The target is a PPC domain-containing protein from Archangium lansinium.

Target sequence: MPSSASWGNTVTLVTGVDGWDDDVTHPFLLNGAALVDLSENVGLKIAVPEGATKLTVTTQGPTGTSRDPGDVDLYILNLKPPSTTKYTCKSEYVGIKQVCTITNPPPGSWYIQTYLTSGTYDVKATYE

Starting nanobody, numbered sequentially along the chain: EVQLVESGGGLVQAGGSLRLSCVASGIDISDDIIAWYRQPPGNERDWVATIFEEETYYADSVKGRFTVSRDNAKNTLYLQMNSLEPEDTATYYCWDNGDAIWGQGTLVTVSS

Backbone model:
């Protein structure tokens, strides 16, 4: 099991809602949108259309400094929420800056889960 | 160790049919999101179809011609390809989305 710091309450964010899925516990990001200045774990979705050639999900600090780099982990999975044992991509480098890139992603909802240990971060998802 | 092994590829005439198999070991495919991809010679891998639980999804280019199915008792995924066209020539791969594991691929060549 992840530590208690990795098991946080899902924050419901009302941004970028569309008609693909009305699950309010995992709000949708619009393509290229970011949620900024986050201080909790989040669970989000992005609806990827057929024909997308790349999906990129990133975390980074909104005002990061060398003195407090923070630490957040990123997991993504198509069609259902990821876990620490089920994911298409995870990024767990030291710090806030994480990247998952999927070439020619399957269409549908892509679930994004973060686990914050310290600091604040932005999360952004873009497909092209 | 998780492993996916494709088979059933070969040479077929245009208009023909072929059934590909993807045998999984180390995972239970009934719980996973599994996709078929194809890589035409000299090109990138393109998504073909996905199966998750009872839901199936198809690329526009193959709808009505290809059918994905699975046999949970054999832990095997199938791709039935009908009305094959030369443009369907490619190496076909299965991909387990949840473990990010690719199979080795099986070559399908459709001659005119």
């Amino acid at each position: 099991m992840p530590s208690s710091a990795s098991w946080g309450n899902t924050v419901t964010l009302v941004t970028g809602v569309d008609g693909w899925d009305d699950d309010v516990t995992h709000p949708f990001l619009l393509n290229g949108a970011a949620l900024v200045d986050l201080s909790e774990n989040v669970g989000l979705k992005i609806a990827v259309p057929e024909g997308a050639t790349k999906l990129t999900v990133t975390t980074q600090g909104p005002t990061g400094t060398s003195r407090d780099p923070g630490d957040v982990d990123l997991y993504i999975l198509n069609l259902k929420p990821p876990s620490t044992t089920k994911y298409t991509c995870k990024s767990e480098y030291v710090g806030i800056k994480q990247v998952c890139t999927i070439t020619n992603p399957p269409p549908g909802s892509w679930y994004i889960q973060t686990y914050l240990t310290s600091g604040t971060y932005d999360v952004k998802a873009t497909y092209e | 160790e998780v492993q996916l092994v494709e088979s059933g590829g070969g040479l077929v005439q245009a208009g023909g049919s072929l059934r590909l198999s993807c045998v999984a070991s180390g995972i239970d495919i009934s719980d996973d999101i599994i996709a078929w991809y194809r890589q035409p010679p000299g090109n990138e891998r393109d998504w073909v179809a996905t199966i998750f639980e009872e839901e199936t999804y198809y690329a526009d280019s193959v709808k009505g011609r290809f059918t994905v199915s699975r046999d949970n008792a054999k832990n095997t995924l199938y791709l039935q390809m009908n009305s094959l066209e030369p443009e369907d020539t490619a190496t076909y791969y299965c991909w387990d989305n949840g473990d990010a594991i690719w199979g080795q691929g099986t070559l399908v060549t459709v001659s005119s």

All structures and binding outcomes here are computed predictions, not measurements.

## Design 1: position 98

Aspartate in place of Gly98 in the binder's CDR3 is expected to leave affinity about the same. Asp98 keeps the backbone hydrogen bond to target Tyr87, rests against Leu77 and Lys86, and forms a salt bridge with Lys80. However, binder Asn97 loses a hydrogen bond to target Thr88, which may cancel the gain. The starting nanobody remains the template, meaning the best design so far, on which the next is built.

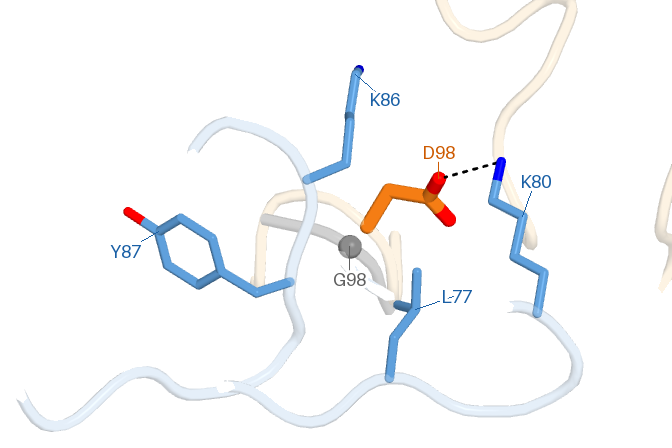
Aspartate (orange) in place of Gly98 (gray, overlaid on the new pose), with target Leu77, Lys80, Lys86 and Tyr87 in blue. Dashes in these pictures mark polar contacts in a single prediction; the discussion ignores those that don't recur across predictions.

## Design 2: position 99

The variant with glutamate in place of Asp99 is likely to bind far less avidly than the template. In CDR3, Asp99 forms a salt bridge with target Lys86. Glutamate keeps the charge, so its extra length may be the problem, but the variant cannot be reliably placed on the target to check.

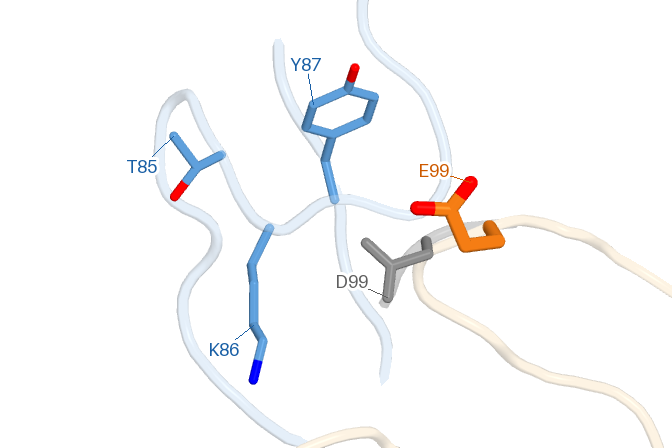
Glutamate in place of Asp99, with target Thr85, Lys86 and Tyr87.

## Design 3: position 50

Next is isoleucine in place of Thr50 in CDR2, and the prediction is sharply reduced binding. Threonine only grazes target Leu79 and Pro106. No dependable complex emerges with isoleucine, and such light contacts don't explain so large a drop.

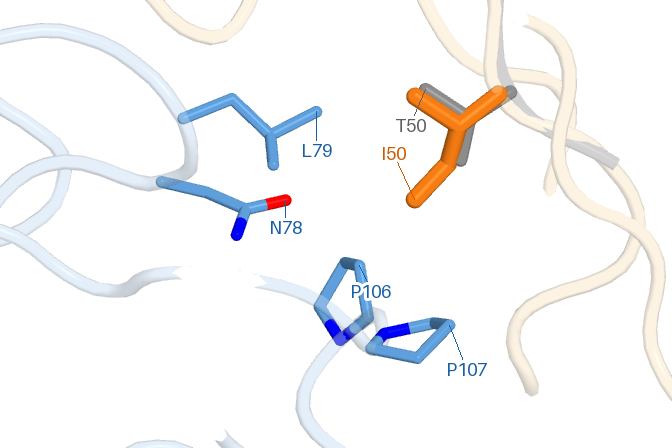
Isoleucine in place of Thr50, with target Leu79 and Pro106.

## Design 4: position 59

With tyrosine in place of Ala59, predicted affinity is far lower than the template's. This CDR2 alanine just reaches target Glu50. There may be no room for a large ring, though the variant's binding position is too uncertain to tell.

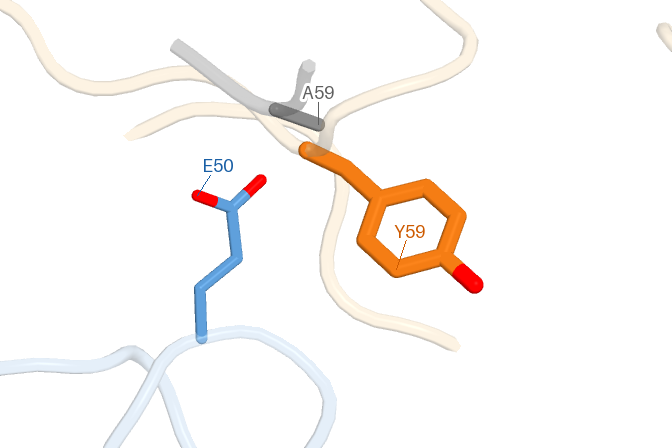
Tyrosine in place of Ala59, with target Glu50.

## Design 5: positions 32, 52 and 97

With serine in place of Asp32, glutamine in place of Phe52 and tryptophan in place of Asn97, the modelled complex is much less stable. The original residues, one in each CDR, respectively pair with target Lys86, lie against Leu79 and Lys80, and hydrogen-bond to Thr88. The new arrangement is unclear, and no single change can be blamed.

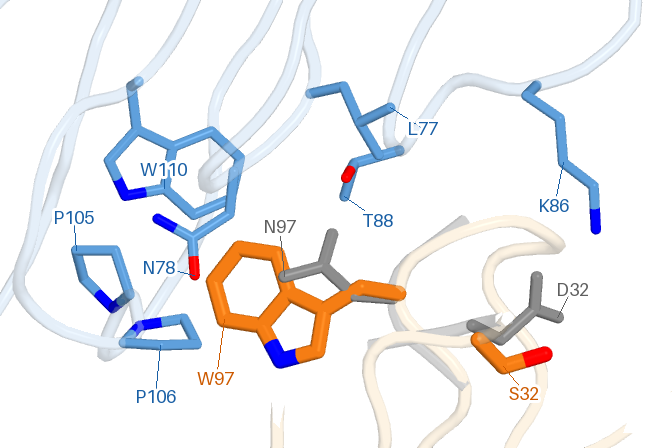
Tryptophan in place of Asn97 and serine in place of Asp32, overlaid on the template's pose, with target Lys86, Thr88 and Trp110.

## Design 6: position 97

Carrying aspartate in place of Asn97, the binder is predicted to attach less firmly. Asp97 gains a salt bridge to target Lys80 but gives up the hydrogen bonds to Thr88, while binder Trp95 comes off target Pro106. The new charge pair apparently doesn't repay those losses.

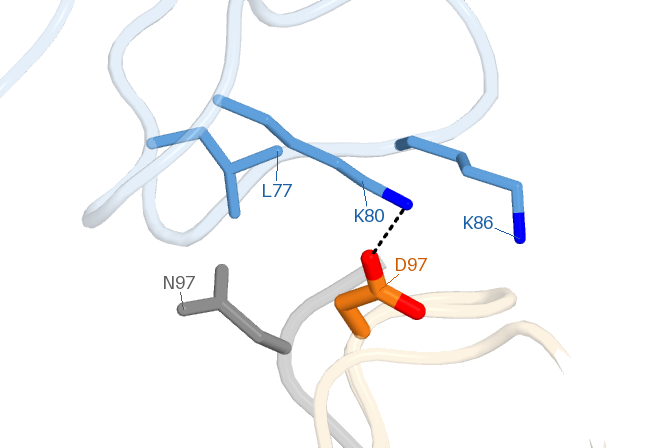
Aspartate in place of Asn97, the old binder overlaid on the new pose, with target Leu77, Lys80 and Lys86.

## Design 7: position 52

Histidine in place of Phe52 in the binder is expected to lower affinity greatly. The phenyl ring lies against target Leu79 and Lys80, and with histidine the model finds no convincing way to dock. A smaller, more polar ring probably suits leucine and the hydrocarbon stem of lysine less well.

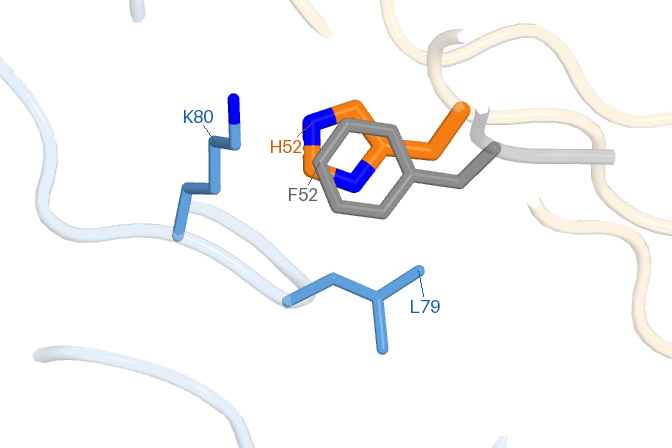
Histidine in place of Phe52, with target Leu79 and Lys80.

## Design 8: position 97

The variant with leucine in place of Asn97 is likely to bind far more avidly than the template. Asparagine hydrogen-bonds to target Thr88. Leucine holds Thr88 through its backbone, while its side chain settles against target Asn78, Pro106 and Trp110. Covering this largely nonpolar patch while staying hydrogen-bonded plausibly explains the gain. This design becomes the template.

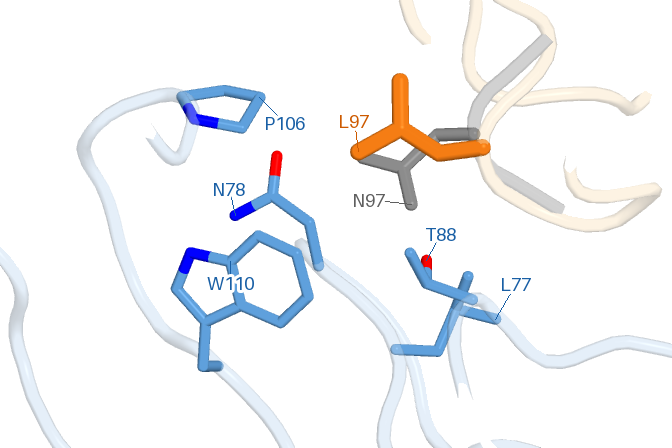
Leucine in place of Asn97, with target Asn78, Thr88, Pro106 and Trp110.

## Design 9: positions 33, 52 and 59

Now take phenylalanine in place of Ile33, glutamine in place of Phe52 and histidine in place of Ala59. The prediction is much weaker binding. In the template, Ile33 and Phe52 both cover target Leu79 and Lys80, Ile33 also reaches target Leu77, and Ala59 brushes target Glu50. Disturbing that shared packing may be costly, but there is no trustworthy complex and the changes can't be separated.

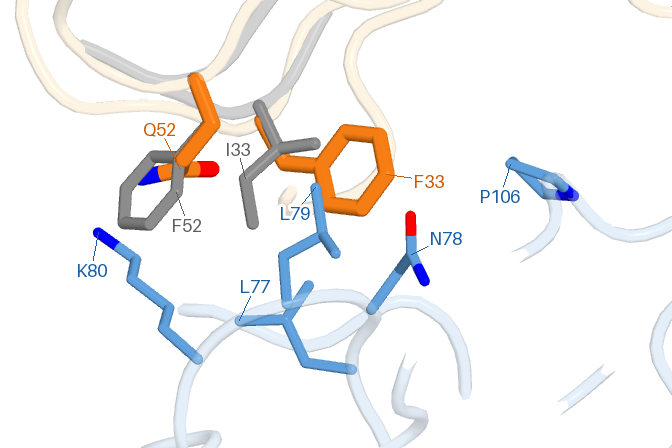
Phenylalanine in place of Ile33 and glutamine in place of Phe52, overlaid on the template's pose, with target Leu77, Leu79 and Lys80.

## Design 10: position 97

For histidine in place of Leu97, computed affinity is far below the template's. Histidine keeps the hydrogen bonds to target Thr88 and the contact with Pro106, but loses Asn78 and Trp110. Binder Trp95 also slips off target Pro106. Since the backbone bonds survive, leucine's advantage seems to lie in its nonpolar shape.

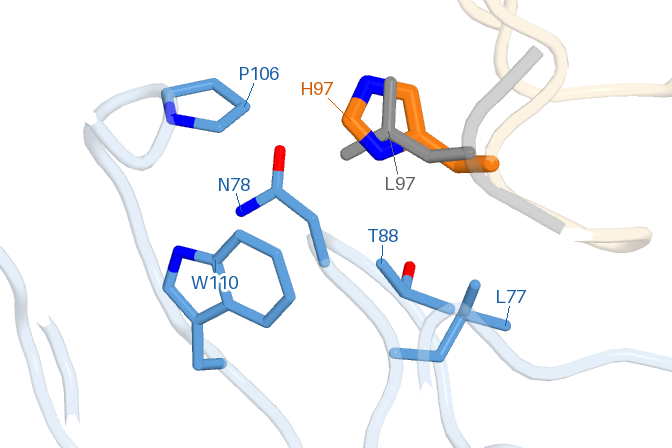
Histidine in place of Leu97, with target Asn78, Thr88, Pro106 and Trp110.

## Design 11: positions 32, 33 and 50

With phenylalanine in place of Asp32, threonine in place of Ile33 and isoleucine in place of Thr50, the predicted complex is far less stable. Position 32 loses its salt bridge to target Lys86, Thr33 only skims target Leu79 and Lys80, and Ile50 presses on target Pro106.

The whole binder shifts. Its Tyr37 and Arg45 release target Asn104, and Tyr37 leaves Pro106 too. New links from binder Trp47, Lys63 and Asp96 to target Asn104, Glu50 and Lys86, respectively, apparently don't compensate.

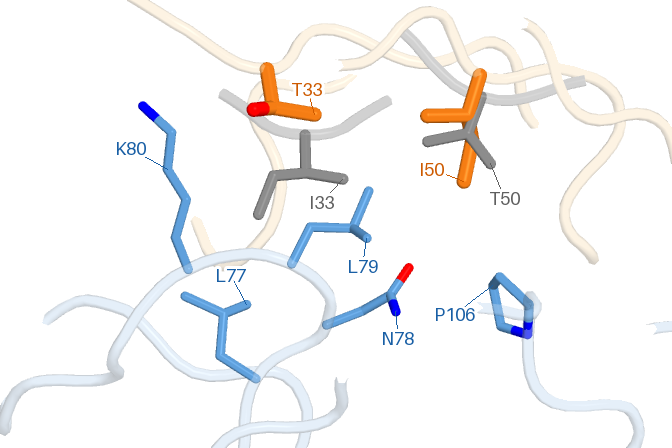
Threonine in place of Ile33 and isoleucine in place of Thr50, with target Leu79, Lys80 and Pro106.

## Design 12: position 32

Carrying arginine in place of Asp32, the binder is expected to attach much less firmly. A salt bridge from CDR1 to target Lys86 gives way to neighbouring positive charges. Binder Asp99 also loses its bridge to that lysine, and binder Trp95 its contact with target Pro106. Repulsion is the likely trigger.

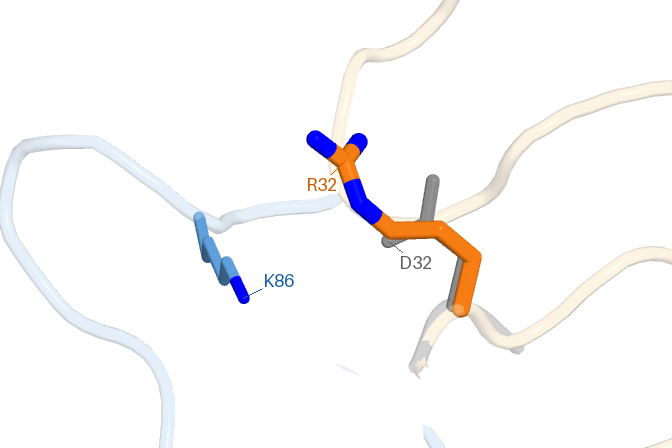
Arginine in place of Asp32, with target Lys86.

## Design 13: position 31

The variant with glycine in place of Asp31 is predicted to bind about as well as the template. This CDR1 aspartate uses its backbone to hydrogen-bond to target Lys80, whereas glycine makes only glancing contact. Both the bond and the side chain seem dispensable, but with nothing gained, Asp31 stays.

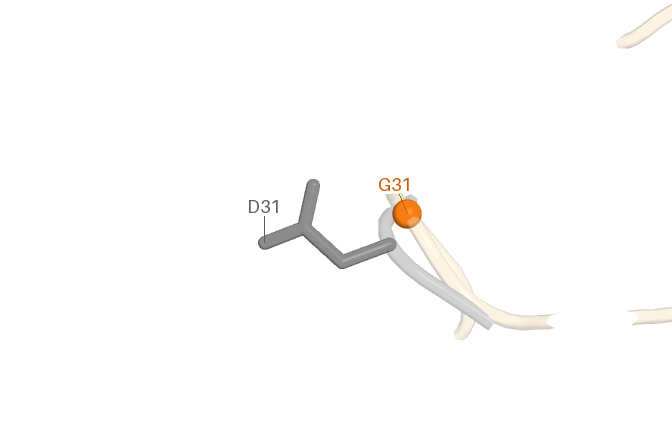
Glycine in place of Asp31, with no target residue near enough to draw.

## Design 14: position 98

For phenylalanine in place of Gly98, the prediction is reduced binding. The ring gains contact with target Leu77 and Lys86, but the backbone bond to Tyr87 disappears. So do binder Leu97's bond to the backbone of target Thr88 and binder Asp99's salt bridge to target Lys86. The bulk may be pushing CDR3 out of position.

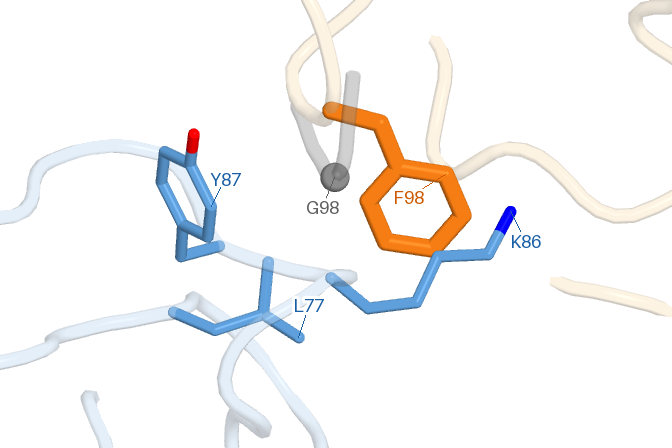
Phenylalanine in place of Gly98, with target Leu77, Lys86 and Tyr87.

## Design 15: position 50

With isoleucine in place of Thr50, now alongside Leu97, predicted affinity is far lower than the template's. Isoleucine turns a light touch on target Pro106 into full contact, and binder Asp46 meets target Asn104, but binder Trp95 loses Pro106. Isoleucine may be crowding out a better partner for that proline.

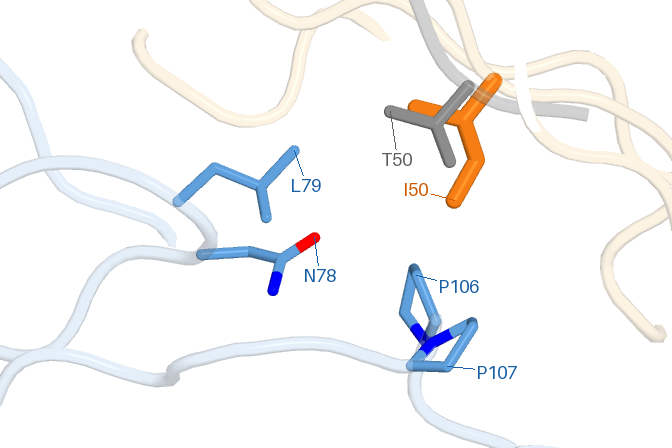
Isoleucine in place of Thr50, with target Asn78, Leu79, Pro106 and Pro107.

## Design 16: positions 33, 57 and 58

With threonine in place of Ile33, arginine in place of Tyr57 and aspartate in place of Tyr58, the modelled complex is about equally stable. Thr33 keeps target Leu79 and trades Leu77 and Lys80 for Asn78, hydrogen-bonding to its backbone. In CDR2, position 57 moves from target Leu79 to Trp20, while 58 stays at the fringe of target Glu50. Gains and losses may balance, and none of these changes is kept.

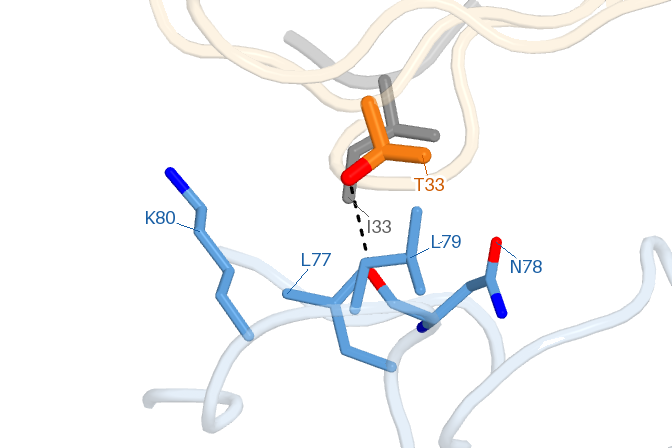
Threonine in place of Ile33, with target Leu77, Asn78, Leu79 and Lys80.

## Design 17: position 98

Aspartate in place of Gly98, now in the Leu97 binder, is expected to raise affinity. As in design 1, it keeps the backbone bond to target Tyr87 and adds contact with Leu77 and Lys86 and a salt bridge to Lys80. This time nothing is lost next door, perhaps because Leu97 holds target Thr88 through its backbone alone. A neutral change can be worth retesting once its neighbour changes. Asp98 joins the template.

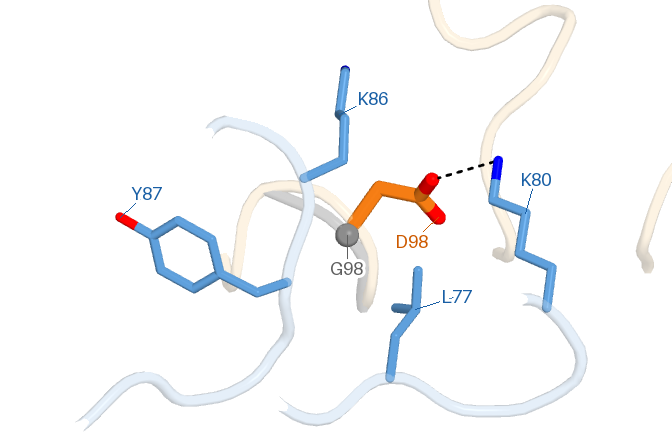
Aspartate in place of Gly98, with target Leu77, Lys80, Lys86 and Tyr87.

## Design 18: positions 33, 52 and 99

Carrying valine in place of Ile33, tyrosine in place of Phe52 and asparagine in place of Asp99, the binder is predicted to attach more firmly. Val33 swaps target Leu77 for Asn78, and both it and Tyr52 still cover target Leu79 and Lys80. Asn99 replaces the salt bridge to target Lys86 with a hydrogen bond. These modest differences don't reveal the source of the gain. All three changes are kept.

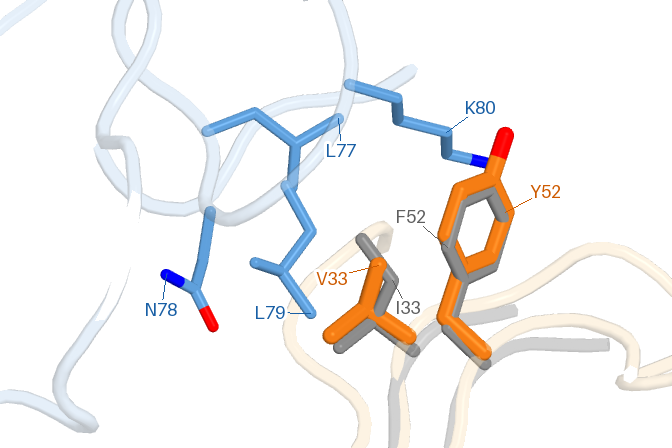
Valine in place of Ile33 and tyrosine in place of Phe52, with target Leu77, Asn78, Leu79 and Lys80.

## What this target wants

Design 18 is the best overall. It carries Val33, Tyr52, Leu97, Asp98 and Asn99, and is predicted to bind far better than the start, with a confidently modelled interface.

Final sequence: EVQLVESGGGLVQAGGSLRLSCVASGIDISDDVIAWYRQPPGNERDWVATIYEEETYYADSVKGRFTVSRDNAKNTLYLQMNSLEPEDTATYYCWDLDNAIWGQGTLVTVSS

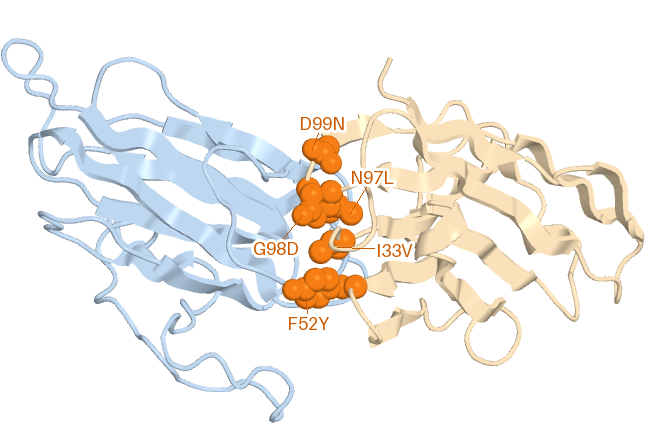
The final complex, with the target pale blue, the binder pale orange and the changed side chains as orange spheres.

The predictions favor a CDR3 whose backbone pairs with target Tyr87 and Thr88, with leucine at 97 against target Asn78, Pro106 and Trp110, and aspartate beside it at 98 reaching target Lys80. Facing target Lys86, they favor aspartate at 32 and a short polar residue, aspartate or asparagine, at 99. Over target Leu79 and Lys80, they favor a compact branched side chain at 33 and phenylalanine or tyrosine at 52. The best design also retains framework Tyr37, Arg45 and Trp47 along the target's Asn104 to Pro107 loop.

The predictions argue against arginine at binder position 32, isoleucine at 50, histidine at 52, tyrosine at 59, aspartate or histidine at 97, phenylalanine at 98 and glutamate at 99. Be wary, too, of any new contact that costs CDR3 its backbone bonds or pulls binder Trp95 off target Pro106.